Target, an ABM domain-containing protein from Pseudomonadota: MRGLRPTPHIKEGDMSAVDLIVVLQASEGRSEQLRDTLEALREASLQEPGCLDYRIAQGHLSANHFFLLERWTDAEALFQHEHTPHFLEGVARVQACCKSIDIQPVTWLPE
Starting binder, a 70-residue minibinder: QRKKELMKEMKEMMKEAKKEEAEEQKKKMLELFKEARKEMKENEEEEEDEIELAVLYRKMIFFFAFVKNQ

This is the structural model for those sequences.
């Protein structure tokens, strides 16, 4: 009788949150359009099972600068996000109102 | 080793992209991205390598969007 066999191959210990900081600079006169675009992206992204956090900050001294703080469960969640219709739609909208984007994977330092 | 060379190639292609050739270069880079991701899954690579590839993909998508609109 074939007894209980453990799963033959399980890879453990590789799961950690993926953190991104994204800096965007709106084209002149387009800060409200970029803000609206990022808000729509946030609303849709937070519904993804792999999205742990998605926050938007606007520059206090530079209203055309925006900062996204994103957290994803793992690299697969980030890949899935990058292939969603709302992400691709967001790319088109960002292109229309944004002149630069900088994307940095980060490690948050302990308090 | 080969996945890291593919990622390096993708980064170099973005630096050299021209507006008039951007759509063809984007297609080439999407094929390289698929190849790199396939090799990473087949070799069970570390999570950091997968994160780097996902970030590179996002950079590529935006880069070609901006080049097209220059």
């Amino acid at each position: 009788m074939r007894g209980l066999r453990p799963t033959p191959h399980i890879k453990e210990g590789d799961m950690s949150a993926v953190d991104l900081i994204v800096v965007l600079q709106a084209s002149e006169g387009r800060s409200e359009q970029l803000r609206d675009t990022l808000e729509a992206l946030r609303e849709a992204s937070l519904q993804e099972p792999g999205c742990l956090d998605y926050r938007i900050a606007q520059g206090h001294l530079s209203a055309n600068h925006f900062f996204l703080l994103e957290r994803w469960t793992d690299a697969e969640a980030l890949f899935q996000h990058e292939h969603t219709p709302h992400f691709l739609e967001g790319v088109a909208r960002v292109q229309a109102c944004c002149k630069s984007i900088d994307i940095q994977p980060v490690t948050w330092l302990p308090e | 080793q080969r996945k890291k060379e593919l990622m390096k190639e993708m980064k170099e292609m973005m630096k050299e992209a021209k507006k008039e050739e951007a759509e063809e270069q984007k297609k080439k880079m999407l094929e390289l991205f698929k190849e790199a991701r396939k090799e990473m899954k087949e070799n069970e690579e570390e999570e950091e390598d997968e994160i780097e590839l996902a970030v590179l993909y996002r950079k590529m998508i935006f880069f070609f969007a901006f080049v097209k609109n220059q």

Where does the binder sit? It covers a patch made mostly of the target's helices, from Ala75 through Phe79, Glu82 and His83 to Phe87, Val91 and Gln95, bordered by strand residues such as Val18, Leu20, Glu70, Ile101, Ile103 and Pro105. The patch is greasy in the middle, with acidic residues around it. The binder meets it chiefly with helix 3, helped by helix 2. At the outset, binder Arg58 forms salt bridges with the target's Glu70 and Glu82, binder Arg37 pairs with Glu76, and binder Phe62 rests among Phe87, Val91, Val94 and Ile101.

All structures and outcomes here are computed predictions, not laboratory measurements. Each variant is compared with the running best, which is at first the starting binder.

Summarise the predicted binding consequence, for the target, of the variant that combines R58Y and A65T, both on helix 3.
Result: reduced binding is predicted, and the running best stays. Arg58 holds the target's Glu70 and Glu82 through salt bridges. Tyr58 keeps a hydrogen bond to Glu70 and adds contacts with Leu20 and Leu78, but has no positive charge to offer, which probably costs more than the new contacts return. Residue 65 touches the target's Gln95 either way.

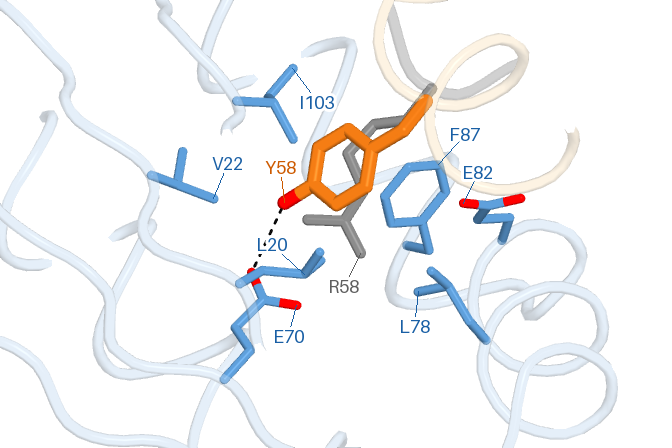
Close-up of R58Y, with the old side chain gray, the new one orange and target residues including Glu70, Glu82 and Phe87 blue. Dashes in these pictures mark polar contacts in a single prediction; a bond that most other predictions lack is treated as absent in the text.

True or false: Y57H with F66Y, two helix 3 replacements, strengthens predicted binding to the target.
Result: false; predicted binding is essentially unchanged, so neither replacement is kept. His57 still touches the target's Glu82 and hydrogen-bonds to it, but gives up His83. Tyr66 leaves the stretch from Cys98 to Ile101 and leans on Gln95 instead. Gains and losses seem to balance, perhaps because both newcomers are still aromatic rings that can also form polar contacts.

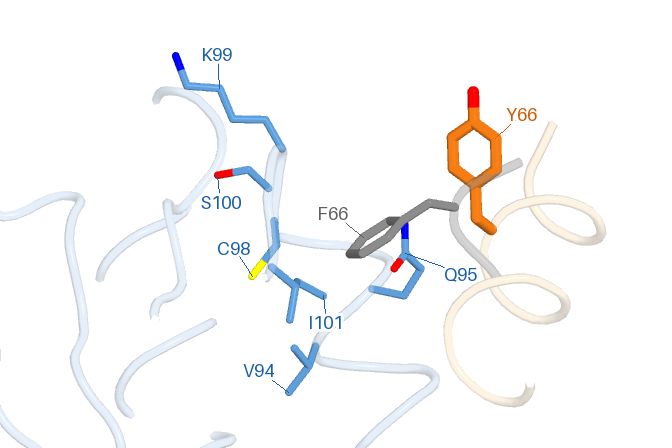
Close-up of F66Y beside target residues Val94, Gln95, Cys98, Lys99, Ser100 and Ile101.

If A54H and F66Y were made together on helix 3, would you call the result a stronger or weaker binder?
Result: weaker by a wide margin, according to the prediction; the running best stands. Ala54 is a small residue nestled against the target's Leu78 and Phe79. With His54 the model finds no reliable placement for either new side chain, so there are no contacts to read. Since F66Y is also part of the neutral variant before this one, the bulkier His54 is the likelier culprit.

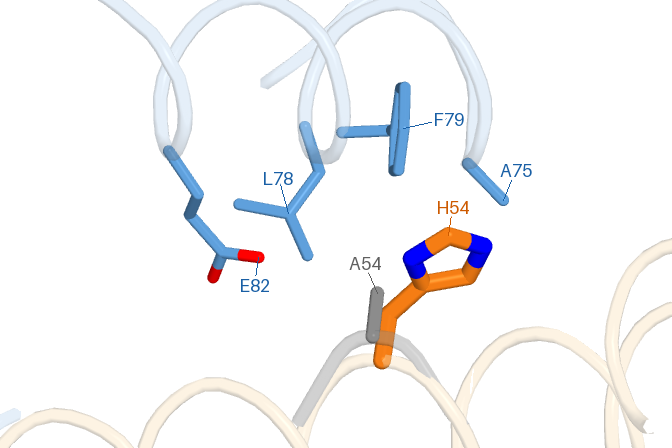
Close-up of A54H beside target residues Ala75, Leu78, Phe79 and Glu82.

True or false: compared with the running best, F33L on helix 2 plus F66Y on helix 3 changes predicted binding to the target very little.
Result: true; the two are predicted to be about equal, and the running best is retained. Leu33 touches the target's Phe79 just as Phe33 does, so a greasy side chain of either shape seems to serve there. Tyr66 again shifts to the target's Gln95, while binder Phe62 trades Phe87 for Ile103.

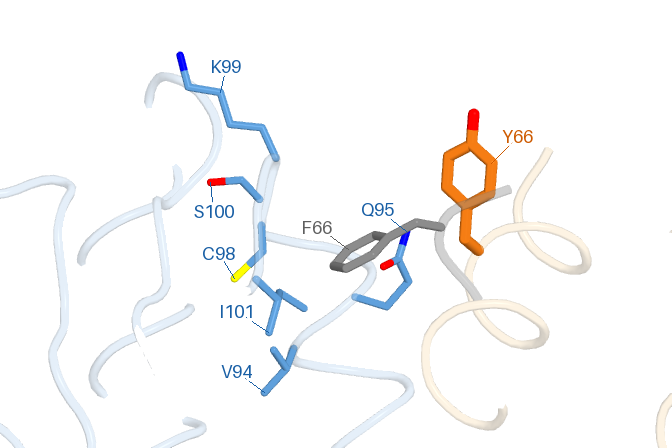
Close-up of F66Y, this time from the variant with F33L, beside target residues Gln95, Cys98 and Ile101.

With respect to the target, is the variant with R37F on helix 2 and E47Q and E50Q on helix 3 predicted to be an improvement on the running best?
Result: yes, a clear improvement is predicted, and all three replacements are carried forward. Phe37 gives up the salt bridge with the target's Glu76 but lies against Ala75, Glu76 and Phe79. Gln47 bonds to the backbone of Ser16 as well as Ala75, and touches Asp74; Gln50 only grazes Ala75. Removing two negative charges near the target's Asp74 and Glu76 may help, though the three effects cannot be separated.

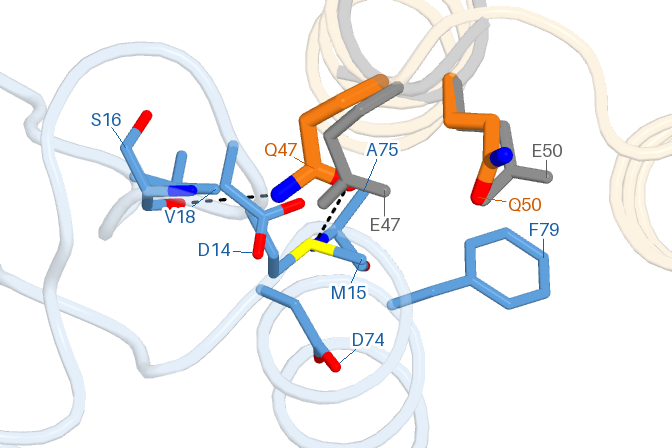
Close-up of E47Q and E50Q beside target residues Ser16, Val18, Asp74, Ala75 and Phe79.

Do F37M on helix 2 and Q50E on helix 3 disrupt the binder's predicted association with the target?
Result: yes, the association is predicted to be badly disrupted, and the running best is unchanged. Met37 keeps the target's Phe79 but loses Ala75 and Glu76, probably because it lacks the broad ring of Phe37. Glu50 grazes Ala75 much as Gln50 does, yet brings back a negative charge, so it may share the blame.

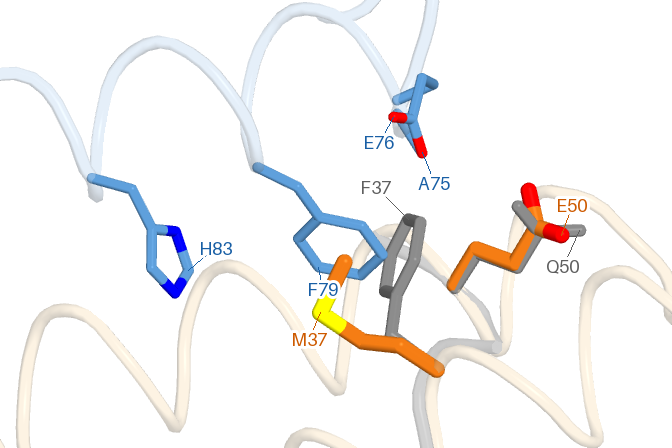
Close-up of F37M and Q50E beside target residues Ala75, Glu76, Phe79 and His83.

Summarise the predicted binding consequence of combining F33N on helix 2 with I61M and A65R on helix 3.
Result: greatly reduced binding is predicted, and nothing is adopted. Asn33 gains a hydrogen bond to the target's His83, but binder Tyr57 loses its own bond to that residue and its contact with Phe79. Met61 swaps side-chain contact with Leu88 and Val91 for a backbone hydrogen bond to Gln95, and Arg65 only grazes Gln95. Lost greasy contact is a plausible cause, shared among the three.

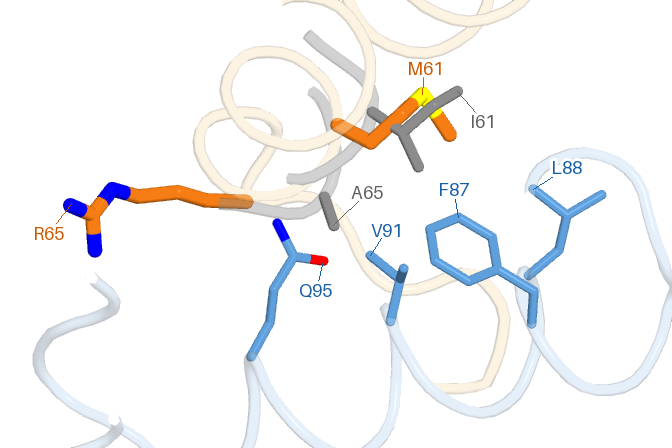
Close-up of I61M and A65R beside target residues Phe87, Leu88, Val91 and Gln95.

True or false: A54E, R58K and I61M, all on helix 3, together strengthen predicted binding to the target.
Result: false; binding is predicted to be much weaker, and the running best holds. No dependable arrangement emerges for any of the three side chains, so the contacts cannot say which one matters most. Ala54 sits by the target's Leu78 with Glu82 nearby, so a larger, negatively charged Glu54 is a reasonable suspect.

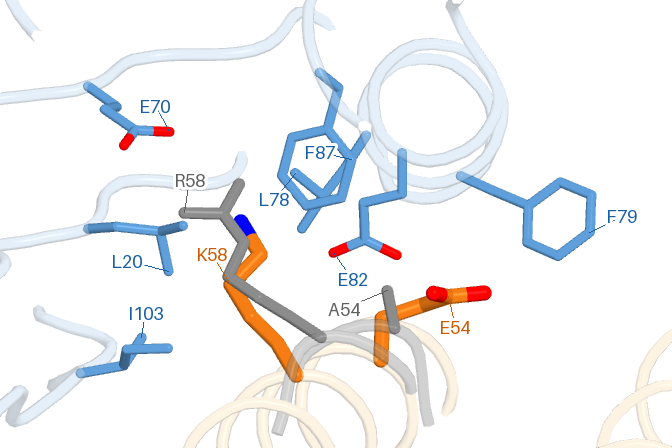
Close-up of R58K and A54E beside target residues Glu70, Leu78, Glu82 and Phe87.

If K8E on helix 1 and F62L on helix 3 were made, would you call the result a stronger or weaker binder?
Result: stronger, by prediction, and both replacements join the running best. Residue 8 has no steady contact with the target before or after. Leu62 keeps the target's Val91 and Ile101, gains Gln95, and gives up Val94 and Ile103. That is no larger a set of contacts, so they do not explain the gain; a smaller greasy side chain may simply fit better.

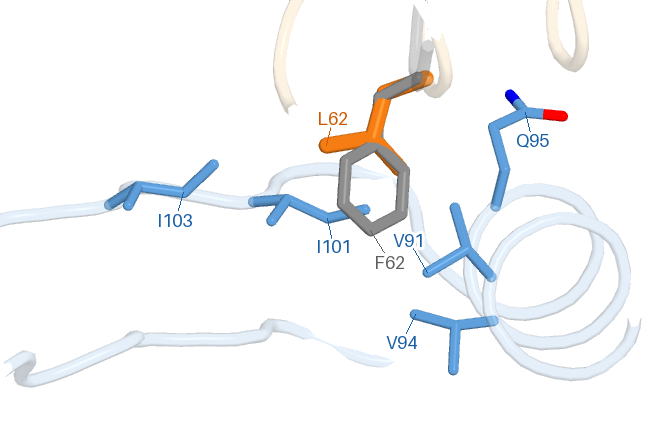
Close-up of F62L beside target residues Val91, Val94, Gln95, Ile101 and Ile103.

True or false: compared with the running best, A54L plus Y57K on helix 3 changes predicted binding to the target very little.
Result: false; predicted binding deteriorates sharply, and the running best remains. Tyr57 touches the target's Phe79, Glu82 and His83 and hydrogen-bonds to His83, while Ala54 rests on Leu78. Neither Leu54 nor Lys57 receives a trustworthy position. Leu54 is greasy but larger than alanine, and Lys57 has no aromatic ring; either could be at fault.

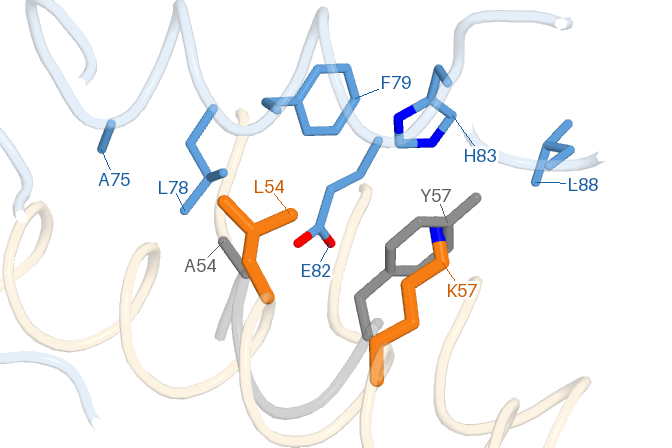
Close-up of Y57K and A54L beside target residues Leu78, Phe79, Glu82 and His83.

With respect to the target, is the variant with L30Q on helix 2 and I51V on helix 3 predicted to be an improvement on the running best?
Result: yes, an improvement is predicted, and both replacements are kept. Val51 still touches the target's Val18 and Pro105 and now reaches Ala75 too. Gln30 merely brushes Leu88, where Leu30 has no steady contact. Binder Phe33 and Lys34 also settle on Phe79. The slimmer valine may let the helices sit closer, but the pair is not separated.

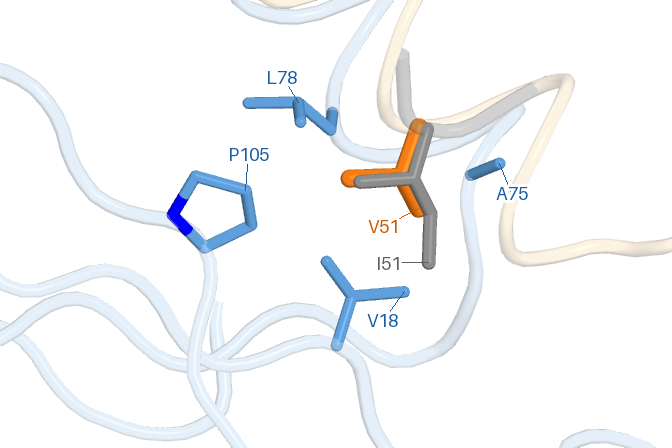
Close-up of I51V beside target residues Val18, Ala75, Leu78 and Pro105.

Do F33H on helix 2 and I61L and F63V on helix 3 disrupt the binder's predicted association with the target?
Result: yes, the association is predicted to weaken, and the running best is kept. His33 holds the target's Phe79 and adds a hydrogen bond to His83, but Tyr57 loses its contact with Phe79 and its bond to His83. The new polar contact thus seems to replace an old one rather than add to it. Leu61 has only light contact with the target, and residue 63 has no steady contact in either form.

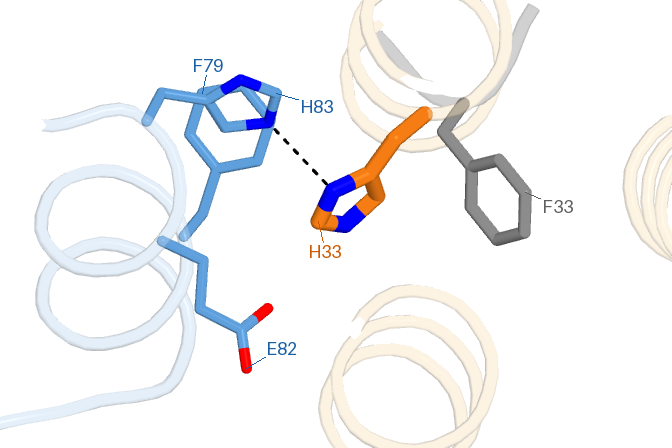
Close-up of F33H beside target residues Phe79, Glu82 and His83.

Summarise the predicted binding consequence of R58I together with L62F, both on helix 3.
Result: reduced binding is predicted, and neither replacement is adopted. Ile58 still touches the target's Glu82, Phe87 and Ile103, but the salt bridges with Glu70 and Glu82 are gone. Phe62 regains Val94 while keeping Val91, Gln95 and Ile101. The lost charge pairing is the simplest explanation, though Phe62 may contribute.

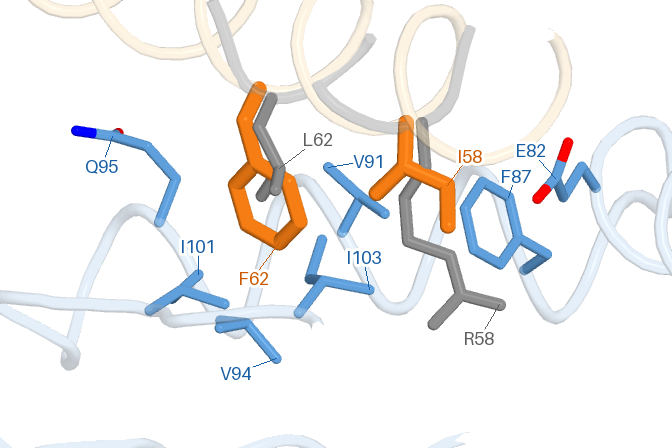
Close-up of R58I and L62F beside target residues Glu82, Phe87, Val91, Val94 and Ile103.

True or false: F37P on helix 2 with Q47M on helix 3 strengthens predicted binding to the target.
Result: false; binding is predicted to be far weaker, and the running best stays put. Neither new side chain has a position the model can vouch for. Proline is a poor fit inside a helix, so F37P may well disturb helix 2 itself. Met47 also cannot reproduce the side-chain hydrogen bonds from Gln47 to the backbone of the target's Ser16 and Ala75.

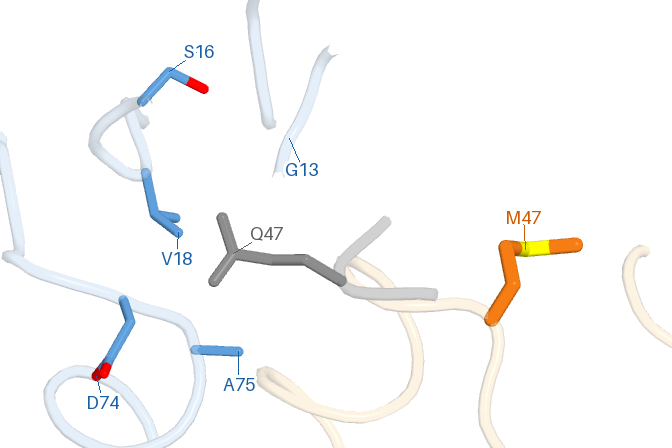
Close-up of Q47M, with the variant laid onto the earlier design's pose, beside target residues Ser16, Val18, Asp74 and Ala75.

If F37L on helix 2 and Q47Y on helix 3 were made, would you call the result a stronger or weaker binder?
Result: much weaker, the prediction says, so the running best carries on. Leu37 keeps only the target's Phe79, losing Ala75 and Glu76. Tyr47 retains the hydrogen bonds to the backbone of Ser16 and Ala75, so lost bonding at 47 is not the answer. The missing aromatic ring at 37 is a likelier cause, though the bulk of Tyr47 may matter too.

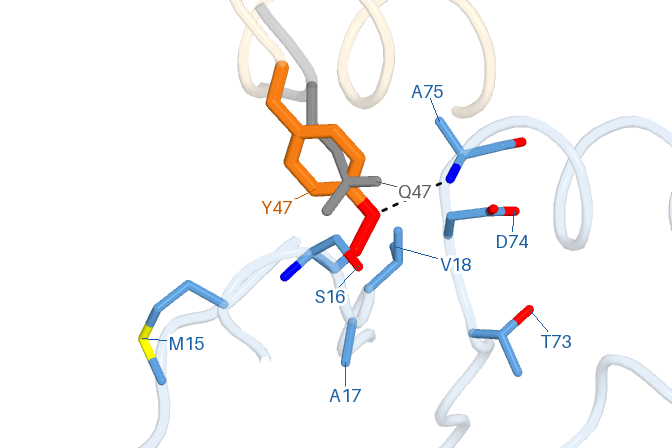
Close-up of Q47Y beside target residues Ser16, Val18, Asp74 and Ala75.

True or false: compared with the running best, Y57L plus R58E on helix 3 changes predicted binding to the target very little.
Result: false; a severe loss of binding is predicted, and the running best survives. Leu57 keeps the target's Phe79 but drops Glu82, His83 and both hydrogen bonds. Glu58 still touches Phe87 and Ile103, yet it places a negative charge near Glu82 where Arg58 has a positive one. Repulsion probably accounts for part of the damage.

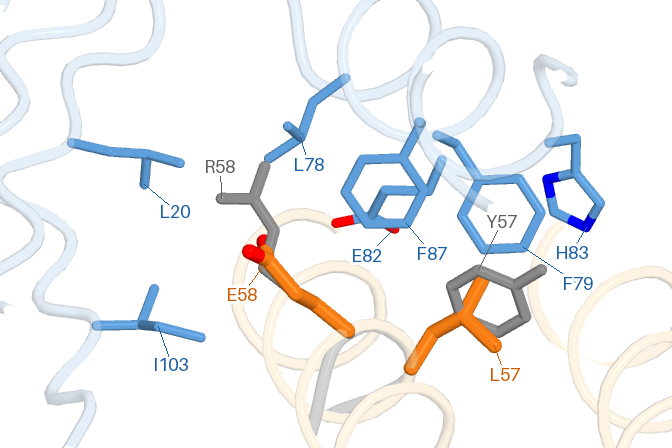
Close-up of R58E and Y57L beside target residues Phe79, Glu82, His83 and Phe87.

With respect to the target, is the variant with F37E on helix 2 and V55I on helix 3 predicted to be an improvement on the running best?
Result: no, it is predicted to be a large step backward, and the running best is untouched. Ile55 keeps the target's Ile103 and Pro105 and adds Leu20. Glu37, however, has no steady contact, and binder Phe33 and Lys34 leave Phe79. Binder Arg2 gains a salt bridge with Glu76, which does not rescue the design. A negative side chain probably suits a site beside Glu76 poorly.

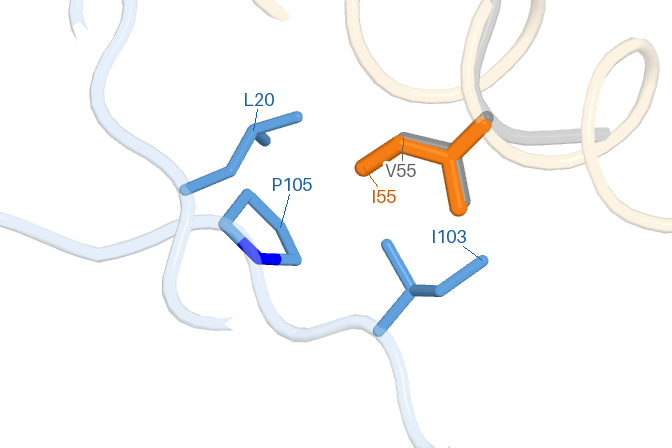
Close-up of V55I beside target residues Leu20, Ile103 and Pro105.

Do K41I on helix 2 and L62A on helix 3 disrupt the binder's predicted association with the target?
Result: yes, the association is predicted to weaken, and the running best is unaltered. Ile41 still touches the target's Glu76 but cannot form the salt bridge that Lys41 does. Ala62 only skims Val91 and Gln95 and loses Ile101, presumably because it is too short. Either loss could be responsible.

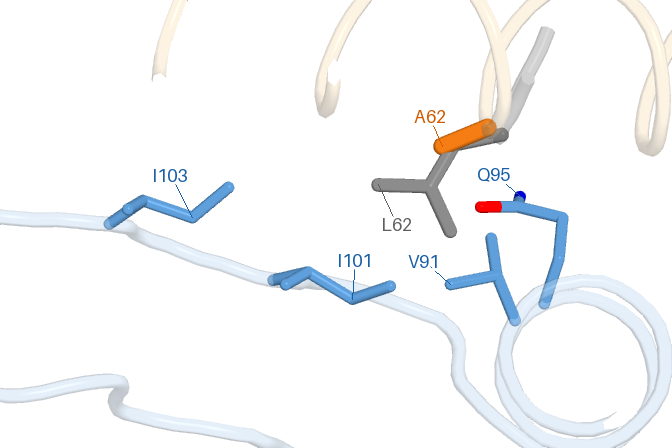
Close-up of L62A beside target residues Val91, Gln95, Ile101 and Ile103.

Summarise the predicted binding consequence of F37R on helix 2 combined with A54E on helix 3.
Result: greatly reduced binding is predicted, and neither replacement is taken up. Arg37 touches the target's Phe79 but no longer Ala75 or Glu76. Glu54 reaches Leu78 and Phe79 while placing its negative charge near Glu82, a likely source of repulsion. Binder Phe33 and Lys34 also let go of Phe79.

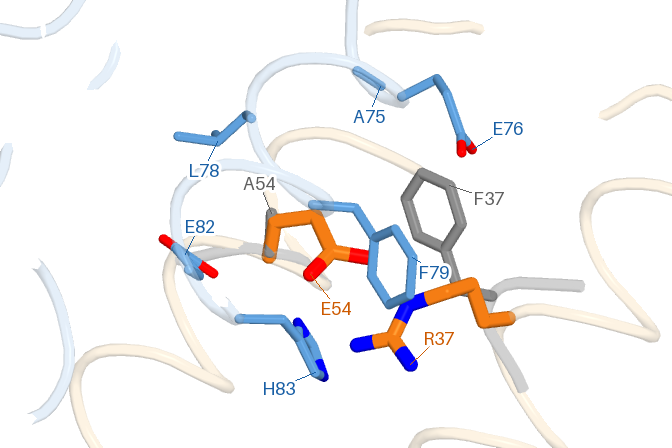
Close-up of A54E and F37R beside target residues Glu76, Leu78, Phe79 and Glu82.

Which design stands at the end? It is the running best with K8E, L30Q, R37F, E47Q, E50Q, I51V and F62L, predicted to be far better than the starting binder.
Final binder: QRKKELMEEMKEMMKEAKKEEAEEQKKKMQELFKEAFKEMKENEEEQEDQVELAVLYRKMILFFAFVKNQ

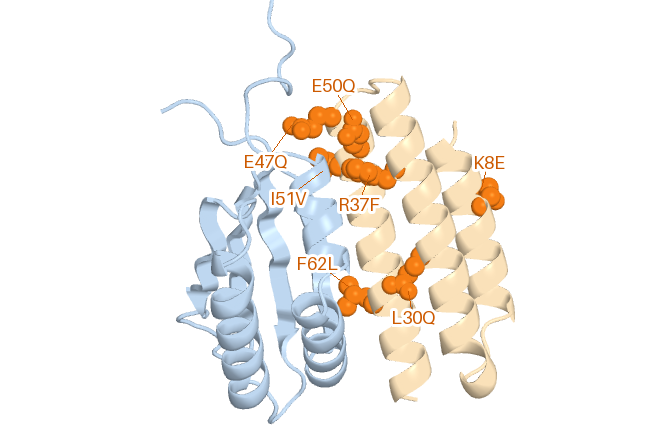
The whole final complex, with the target pale blue, the binder pale orange and the side chains that differ from the start shown as orange spheres.

What does this target want from a binder? The predictions favor phenylalanine at 37, against the target's Ala75, Glu76 and Phe79; methionine, leucine, proline, glutamate and arginine there all belong to much weaker predicted variants, though always with a partner replacement. They favor arginine at 58, facing Glu70 and Glu82, since tyrosine, lysine, isoleucine and glutamate all appear in losing company. Position 54 seems to need something as small as alanine beside Leu78: histidine, leucine and glutamate each accompany a large predicted loss.

Around these, glutamine at 47 suits the backbone of Ser16 and Ala75, and valine at 51 suits Val18, Ala75 and Pro105. Medium-sized leucine looks best at 62, with phenylalanine perhaps too large and alanine too small. Tyrosine at 57 serves Phe79, Glu82 and His83; histidine appears tolerable in the starting binder, while lysine and leucine occur only in poor variants. Position 33 accepts phenylalanine or leucine against Phe79, and position 66 accepts phenylalanine or tyrosine. Lysine at 41 offers a useful charge partner for Glu76.

What should be avoided? Chiefly, negative charge near Glu76 and Glu82, bulk at 54, and polar swaps at 33 that cost Tyr57 its contacts. Most of these replacements are tested in combination, so each lesson is a predicted preference, not a proven rule.